The target is a phage tail assembly chaperone-like domain-containing protein from Pseudomonadota.

Target sequence: MHIRLTNGNPEKYTVWQLRRDNPQTSFPAEISDSTLADYGVFPVTPTERPDVDPRTERLEEGTPILIDGQWTQQWWIVALTDDEIAARDEAQGDQIRAERTQRLSDTDWTQVDDAPLSNGQKAAWAAYRQALRDIPQQGGFPWDVVWPETP

Starting binder sequence: GKLPKLSKKQVEEIYEQMEEAYESGNFQQVRNLFKSLANYFPKKRKEFYKVLRSKNPEKMLKFVEKVIDELPD

Co-folded model of the target and the binder:
Amino acid sequence: MHIRLTNGNPEKYTVWQLRRDNPQTSFPAEISDSTLADYGVFPVTPTERPDVDPRTERLEEGTPILIDGQWTQQWWIVALTDDEIAARDEAQGDQIRAERTQRLSDTDWTQVDDAPLSNGQKAAWAAYRQALRDIPQQGGFPWDVVWPETP
Amino acid sequence: GKLPKLSKKQVEEIYEQMEEAYESGNFQQVRNLFKSLANYFPKKRKEFYKVLRSKNPEKMLKFVEKVIDELPD
Repeated sequence: MHIRLTNGNPEKYTVWQLRRDNPQTSFPAEISDSTLADYGVFPVTPTERPDVDPRTERLEEGTPILIDGQWTQQWWIVALTDDEIAARDEAQGDQIRAERTQRLSDTDWTQVDDAPLSNGQKAAWAAYRQALRDIPQQGGFPWDVVWPETP
Repeated sequence: GKLPKLSKKQVEEIYEQMEEAYESGNFQQVRNLFKSLANYFPKKRKEFYKVLRSKNPEKMLKFVEKVIDELPD
């Protein structure tokens, strides 16, 4: 990952762009950092992506900055608007409901009359399935959901 | 992961970049540098964004000076 400085402004730039922008120049297959520097091109030290709150935040890659003599990748953590959070709450709720539907479908066999289950086992599966149906009423729905365990 | 903590010297280096951008009239770069700093100071993030919303690069510089003054040597 590289940047090119133009009047002190770092902009994303690639070695491929360098070759394209200088078609009359015979560059080696591997271009040294000192050669890149002649064109105002510098490598960017990568950084680990910071954690963000999946409900309230999104991540943007920011403009690299110079730290200890090295251009360093930056991350910008952006707070979502109330409308964006509401949309994420709705999308997360839809995802939880889809998973619930799958788990209910996977256990429909436990509720047919000739299932190979005792009456006690059928009751345990019915309780499991009721706990699944009740997930949207949990106080933590949709972001902190407690899934029932299968009997 | 968590962002690493910046030393006072590292914050001063970033402040110097902000000053150079300001003196060159590059106010977008001042804002970009300020925005990047905000994520290294999560306890001050609300204050950073209040200053960022002012769109006043001189306030951004002054705020970072205050942050630097509060850092251990």

All structures, and the effect of every binder mutation, are computed predictions rather than measurements.

## Mutant 1

The mutation p.Ala21Tyr improves predicted binding over the starting design. Ala21, in binder helix 1, has no stable contact with the target, whereas tyrosine lies against target Gly8 and hydrogen-bonds to its backbone. Glycine leaves its main chain accessible, which plausibly suits a long aromatic side chain ending in a hydroxyl. This mutant becomes the current lead.

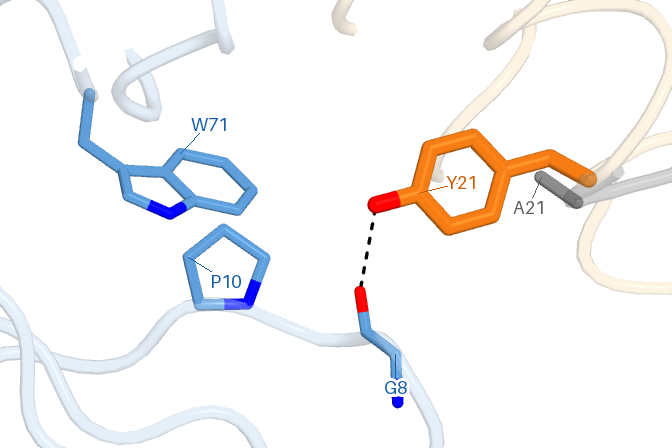
Close-up of p.Ala21Tyr, with the old side chain gray, the new one orange, and target Gly8, Pro10 and Trp71 blue. Each close-up shows one of several predicted models, with close polar atoms joined by dashes; only those that persist from model to model count as bonds in the text.

## Mutant 2

Combining p.Gln29Gly, p.Ser36Asp and p.Tyr49Arg gives a large predicted loss. In the current lead, Ser36 of helix 2 touches target Gln74 and hydrogen-bonds to target Trp76, while Tyr49 of helix 3 bonds to the backbone of target Ile77. The mutant cannot be placed reliably. A charge at position 36 or a helix-weakening glycine at the peripheral position 29 could be responsible.

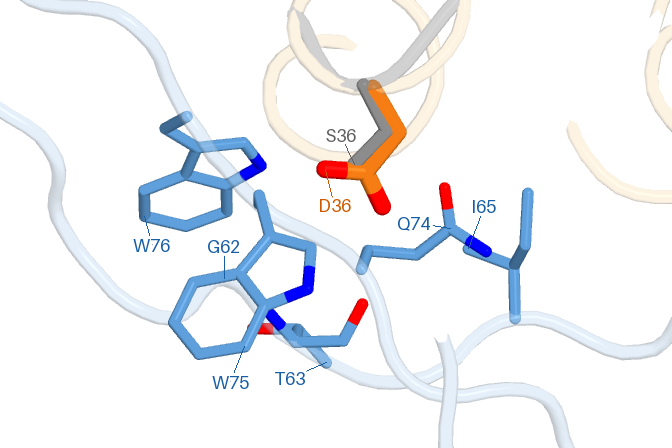
The p.Ser36Asp site, overlaid on the earlier pose, with target Thr63, Gln74 and Trp76.

## Mutant 3

With p.Gln10Met, p.Ile14Gln, p.Ser36Thr and p.Tyr40Leu, predicted binding is sharply reduced, and no dependable complex emerges. Methionine and leucine cannot supply the side-chain hydrogen bonds that binder Gln10 and Tyr40 make to target Asp68 and Gln74, respectively. Glutamine at 14 also brings a polar group to target Ile65 and Ile67. The individual effects cannot be separated.

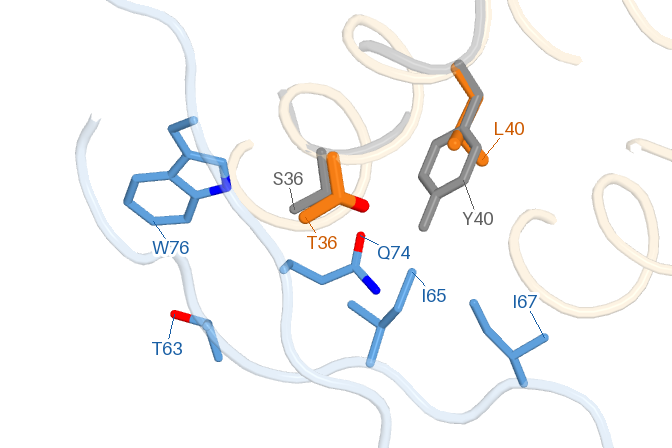
Mutations p.Ser36Thr and p.Tyr40Leu, superimposed on the earlier pose, beside target Ile65, Gln74 and Trp76.

## Mutant 4

On its own, p.Ser36Ile causes a large predicted loss. Isoleucine contacts target Thr63, Ile65 and Gln74 but gives up serine's hydrogen bond to Trp76. Binder Gln10, Ile14 and Asn32 each lose a contact too, suggesting that the branched side chain disturbs the fit where a small polar one sits comfortably.

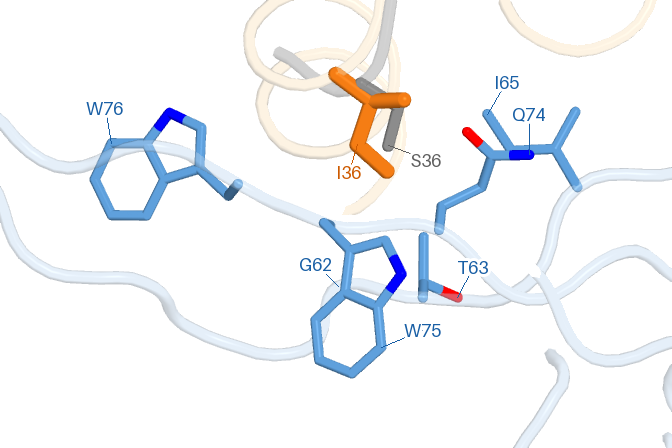
The p.Ser36Ile site among target Thr63, Ile65, Gln74 and Trp76.

## Mutant 5

The set p.Glu13His, p.Ile14Leu, p.Asn32Met and p.Tyr49Ile greatly reduces predicted binding. The binder is modelled on a different surface, with His13 bonding to target Asp114, Leu14 against target Trp109 and Pro116, and Met32 beside target Asp108. Removing the hydrogen-bonding side chains at 32 and 49 may weaken its preference for the original site.

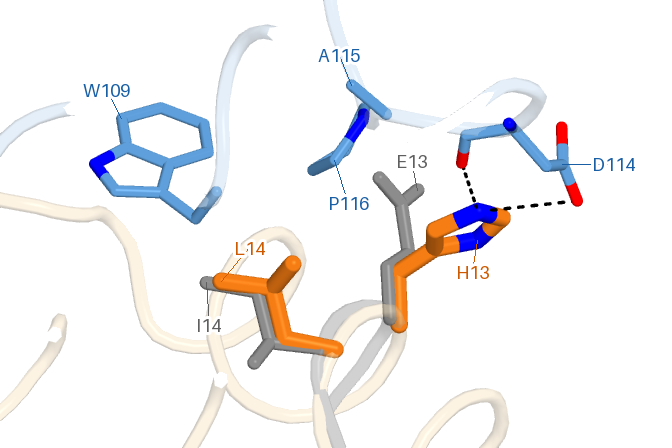
Mutations p.Ile14Leu and p.Glu13His near target Trp109, Asp114 and Pro116, with the old binder overlaid on the new pose.

## Mutant 6

Together, p.Glu23Leu, p.Gln29Leu, p.Leu33Ser and p.Lys35Arg produce a large predicted loss. Binder Leu29 meets target Asn9 and Arg35 stays against target Trp76, but Ser33 only grazes target Ile65, which leucine covered. Binder Gly1 and Tyr21 also lose their hydrogen bonds to target Asp51 and Gly8, though each gains a contact nearby. Poorer hydrophobic packing at 33 is one plausible cause.

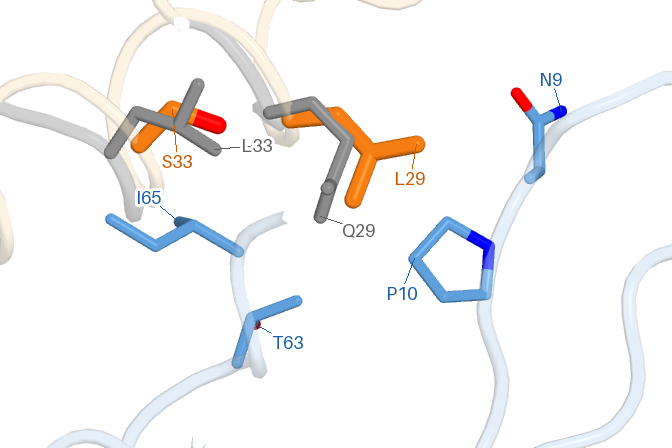
Mutations p.Gln29Leu and p.Leu33Ser with target Asn9, Pro10, Thr63 and Ile65.

## Mutant 7

After p.Glu13Arg, p.Asn26Val, p.Leu33Phe and p.Lys35Leu, predicted binding is much reduced, and the binder's position is uncertain. Valine cannot reproduce the side-chain hydrogen bonding of binder Asn26, a loop residue that engages target Asn9. Phenylalanine may also be too bulky against target Ile65.

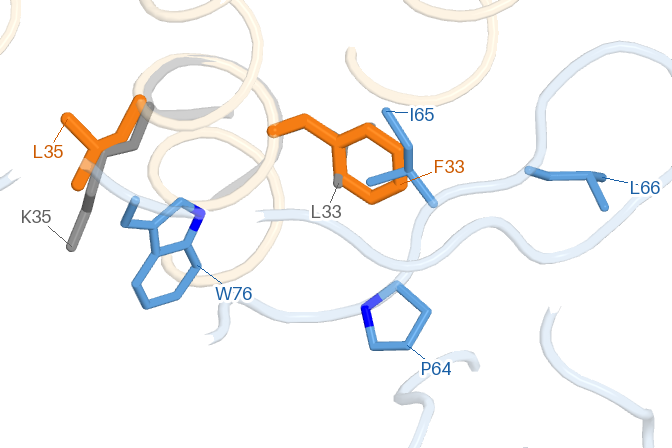
Mutations p.Lys35Leu and p.Leu33Phe, placed on the earlier pose, near target Ile65 and Trp76.

## Mutant 8

Introducing p.Glu13Ile, p.Ile14Ala, p.Leu33Val and p.Arg45Lys leads to a large predicted loss, without a trustworthy binding geometry. In the current lead, Ile14 and Leu33 converge on target Ile65 from separate helices. Shortening both may leave this hydrophobic patch poorly covered.

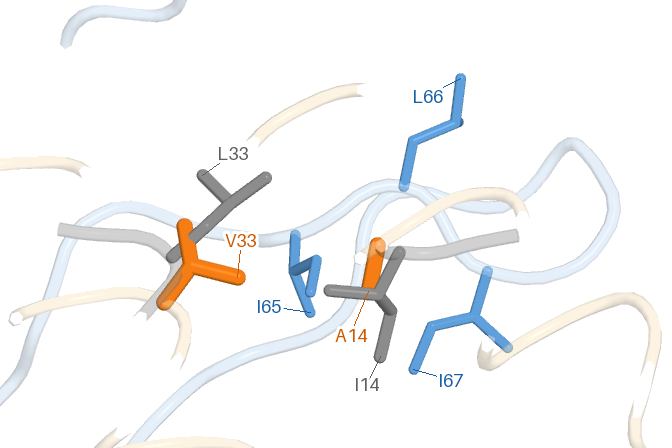
Mutations p.Ile14Ala and p.Leu33Val beside target Ile65, Leu66 and Ile67.

## Mutant 9

For p.Leu33Val, p.Lys35Gln and p.Arg45Lys, predicted binding is strongly reduced. The local contacts do not explain this: binder Val33 and Gln35 still meet target Ile65 and Trp76, and Lys45 forms a salt bridge with target Glu57. Elsewhere, hydrogen bonds from binder Gly1 to target Asp51 and binder Asn32 to target Thr63 disappear, possibly reflecting a shift in fit.

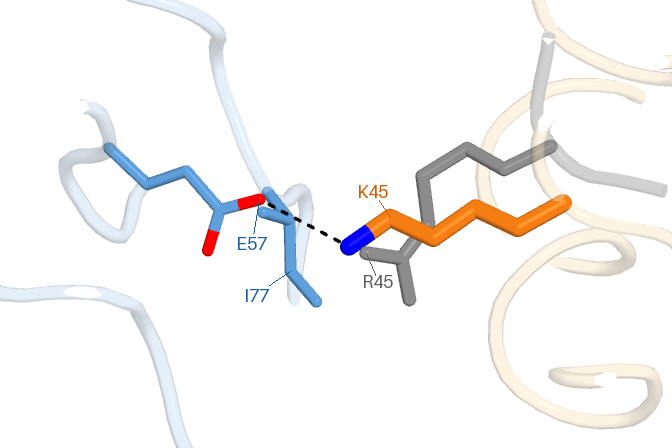
The p.Arg45Lys site with target Glu57 and Ile77.

## Mutant 10

The mutation p.Asn32Asp leaves predicted binding essentially unchanged. Aspartate closely matches asparagine in shape and keeps both the hydrogen bond to target Thr63 and the contact with target Trp76, so this helix 2 position appears to tolerate the charge. Mutant 1 remains the current lead.

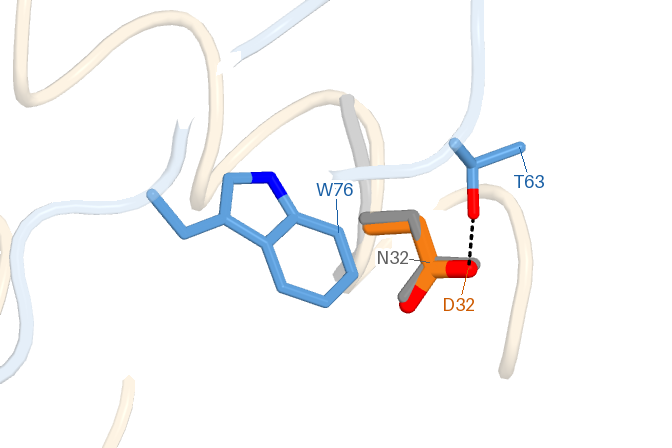
The p.Asn32Asp site with target Thr63 and Trp76.

## Mutant 11

Combining p.Gln17Glu, p.Lys35Gln and p.Asn39Asp brings a large predicted loss and no well-defined complex. Binder Gln17 and Asn39 originally hydrogen-bond to the backbone of target Leu66 and Trp75, respectively. Amides can donate to backbone carbonyls and carboxylates cannot, which may explain why preserving shape is insufficient here.

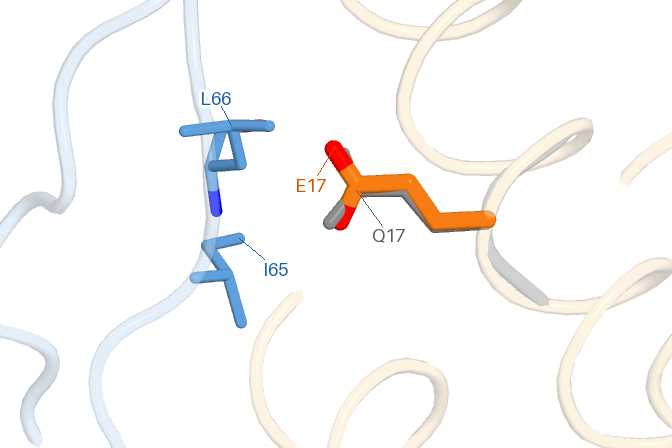
The p.Gln17Glu site, overlaid on the earlier pose, beside target Ile65 and Leu66.

## Mutant 12

With p.Gln17Leu, p.Gln29Asn, p.Asn32Ser and p.Asn39Thr, predicted binding falls steeply, and the new contacts cannot be assigned. Leucine lacks the amide that reaches the backbone of target Leu66. The shorter side chains at 32 and 39 may also alter bonding to target Thr63 and Trp75.

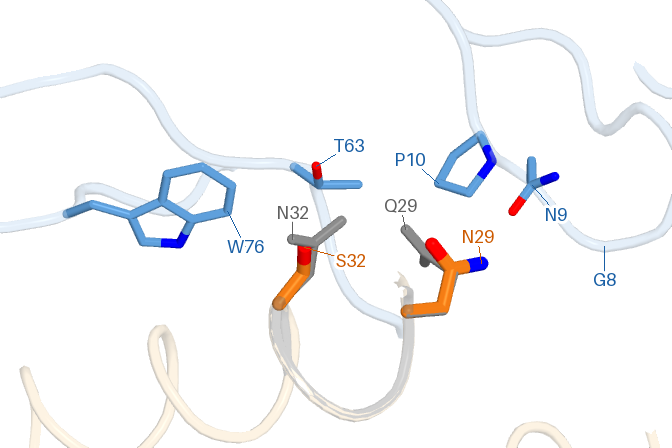
Mutations p.Asn32Ser and p.Gln29Asn, superimposed on the earlier pose, with target Asn9, Thr63 and Trp76.

## Mutant 13

The set p.Gly1Ala, p.Lys2Val, p.Tyr21Trp and p.Asn39Glu gives a large predicted loss, leaving the binding mode unresolved. In the current lead, the backbone of Gly1 pairs with target Arg49 and Asp51, and Tyr21 bonds to target Gly8. Disturbing either attachment could contribute, as could placing an acid near the backbone of target Trp75.

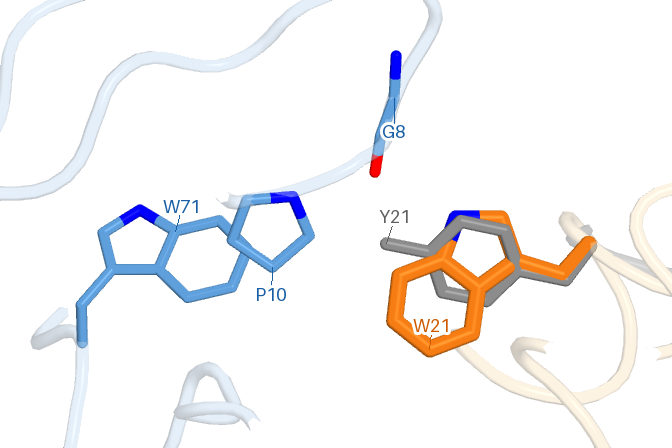
The p.Tyr21Trp site, placed on the earlier pose, with target Gly8, Pro10 and Trp71.

## Mutant 14

Together, p.Ile14Gln, p.Asn26Ser, p.Arg45Tyr and p.Tyr49Ile greatly reduce predicted binding, and no reliable arrangement is found. As in mutant 3, glutamine at 14 seems a poor partner for target Ile65 and Ile67. Helix 3 also loses a positive charge near target Glu57 and the tyrosine that bonds to target Ile77, so the cause is ambiguous.

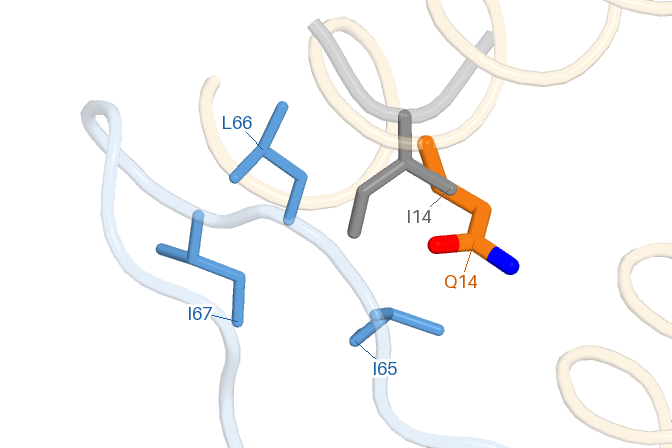
The p.Ile14Gln site beside target Ile65, Leu66 and Ile67.

## Mutant 15

Introducing p.Ile14Val, p.Asn32Asp, p.Leu33Ile and p.Lys35His yields a predicted gain. Binder Val14 and Ile33 preserve the hydrophobic cover of target Ile65, with Val14 also retaining target Ile67. Binder Asp32 now bonds through its backbone to target Trp76, in place of the bond to Thr63. Binder His35 rests against the same tryptophan and adds a hydrogen bond to the backbone of target Ile77. Further contacts link binder Lys2, Leu3 and Tyr40 to target Glu48, Thr47 and Gln74, respectively.

Histidine's ability to both pack and hydrogen-bond may help, but only p.Asn32Asp has been tested alone, with little effect. All four mutations are carried forward in the current lead.

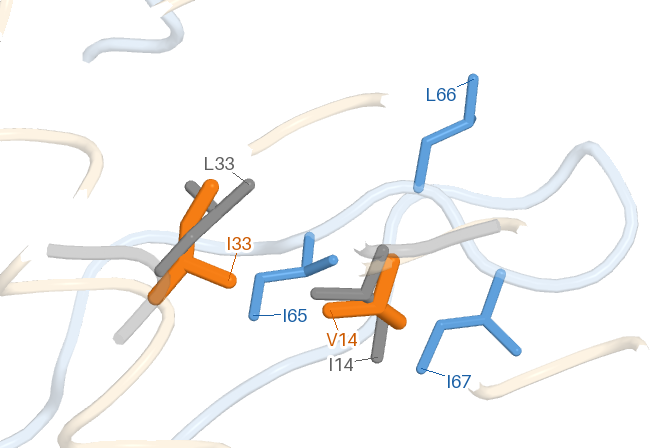
Mutations p.Ile14Val and p.Leu33Ile with target Ile65, Leu66 and Ile67.

## Mutant 16

With p.Glu13Leu, p.Asn39Ser and p.Tyr40Leu, predicted binding is reduced. Binder Ser39 bonds to the backbone of target Trp75 and Ile77, but Leu13 loses glutamate's contacts with target Ile67 and Asp68. Binder Leu40 scarcely reaches target Gln74, tyrosine's hydrogen-bond partner, and the binder's N-terminus also sheds contacts. These losses probably outweigh anything serine adds, and mutant 15 remains the current lead.

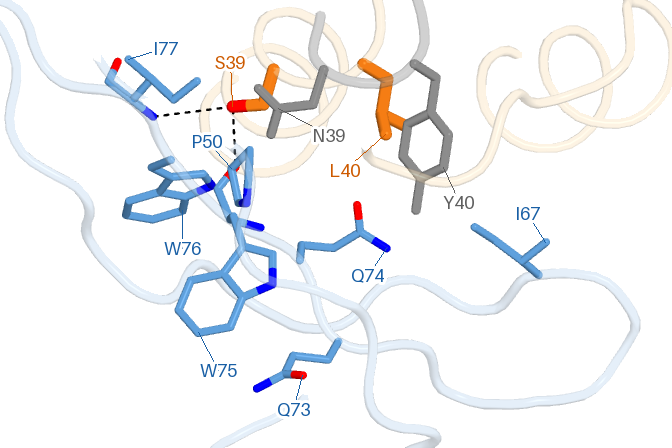
Mutations p.Asn39Ser and p.Tyr40Leu near target Gln74, Trp75 and Ile77.

## Mutant 17

After p.Lys5Pro, p.Asn39Ala and p.Tyr49Arg, predicted binding is improved. Binder Arg49 trades tyrosine's bond to target Ile77 for a salt bridge with target Glu57 and contact with target Ala79. Binder Ala39 gives up the bond to target Trp75, evidently dispensable here, and sits against Ile77. Binder Pro5 makes no lasting contact, though it may stiffen the loop in which Leu3 now reaches target Pro50. The charge pairing is an attractive explanation but is not tested alone. All three mutations join the current lead.

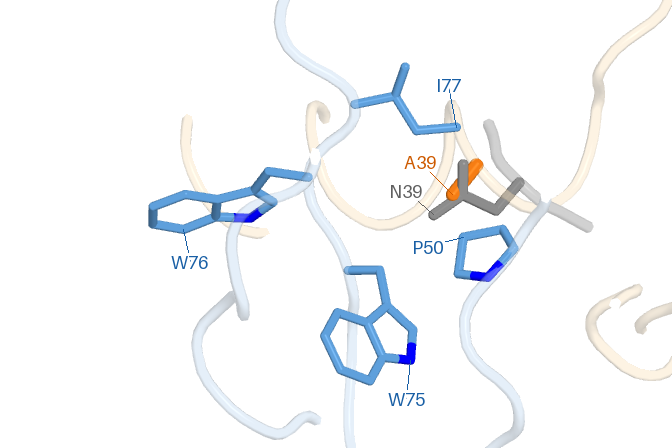
The p.Asn39Ala site among target Pro50, Trp75, Trp76 and Ile77.

## Mutant 18

The set p.Glu13Lys, p.Asp32Asn and p.Ala39Asp causes a large predicted loss, with no credible placement of the binder. Lysine might be expected to relieve repulsion between binder Glu13 and target Asp68, and the two residues at 32 perform alike in mutant 10. Suspicion therefore falls on the acid at 39, beside hydrophobic target Ile77, although lysine cannot be excluded.

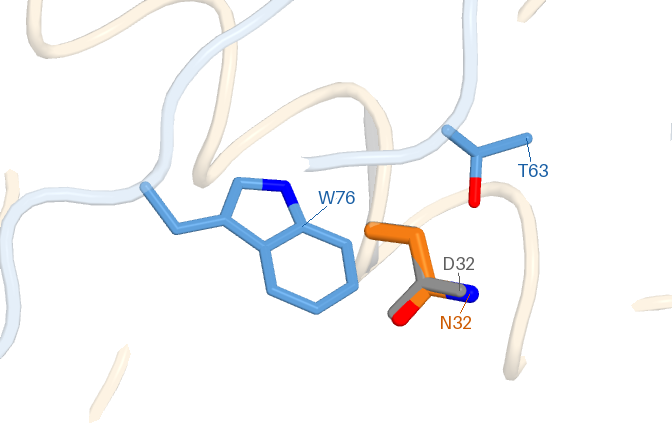
The p.Asp32Asn site, overlaid on the earlier pose, with target Thr63 and Trp76.

## Mutant 19

By itself, p.Asp32Pro severely reduces predicted binding, and the complex is no longer well defined. Binder Asp32 lies against target Trp76 and bonds to it through the backbone. Proline probably distorts helix 2, which carries much of the interface.

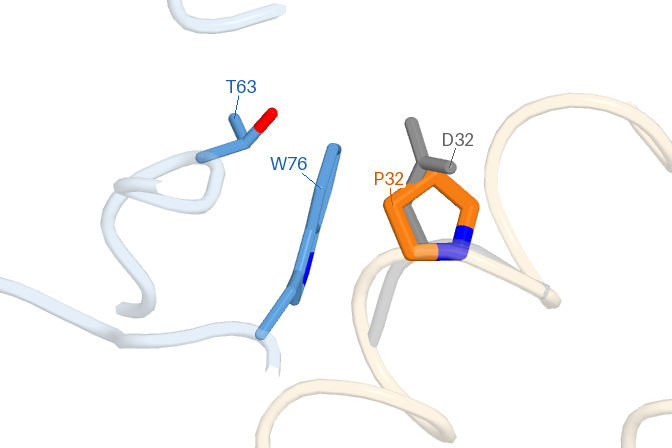
The p.Asp32Pro site, superimposed on the earlier pose, with target Thr63 and Trp76.

## Final design

Mutant 17 is the best design overall, with a large predicted gain over the start and a confidently modelled interface. It carries p.Lys5Pro, p.Ile14Val, p.Ala21Tyr, p.Asn32Asp, p.Leu33Ile, p.Lys35His, p.Asn39Ala and p.Tyr49Arg.

Final binder sequence: GKLPPLSKKQVEEVYEQMEEYYESGNFQQVRDIFHSLAAYFPKKRKEFRKVLRSKNPEKMLKFVEKVIDELPD

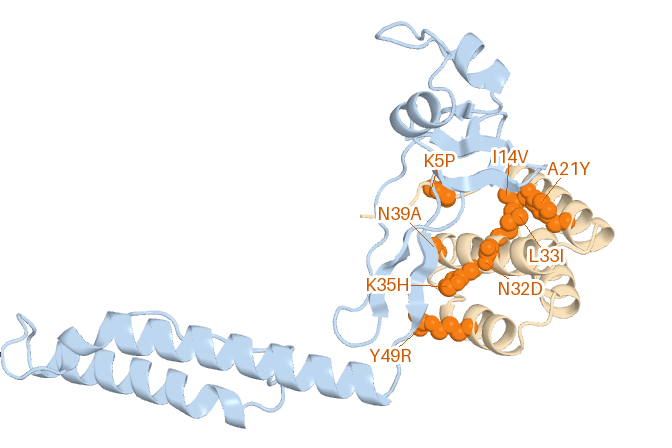
The final complex, with the target pale blue, the binder pale orange, and side chains that differ from the start as orange spheres.

## What the target wants from a binder

The predictions favor a binder that covers the target strands bearing Ile65, Ile67, Trp76 and Ile77 and hydrogen-bonds to their exposed backbone. The preferred core has medium-sized aliphatic residues at binder positions 14 and 33, aspartate or asparagine at 32, histidine at 35, serine at 36, and a small neutral residue at 39.

Around it, the models favor hydrogen bonds from binder Gln10, Gln17, Tyr21, Asn26 and Tyr40 to target Asp68, Leu66, Gly8, Asn9 and Gln74, respectively. Arginines at binder positions 45 and 49 complement target Glu57, and the binder's N-terminus follows the target loop from Thr47 to Asp51.

Single mutations give the firmest guidance, supporting tyrosine at 21 and arguing against isoleucine at 36 and proline at 32. More tentatively, since the evidence comes from combinations, the predictions disfavor acids at 39, polar or very small residues at 14 and 33, and removal of the hydrogen-bond donors at 17 and 40.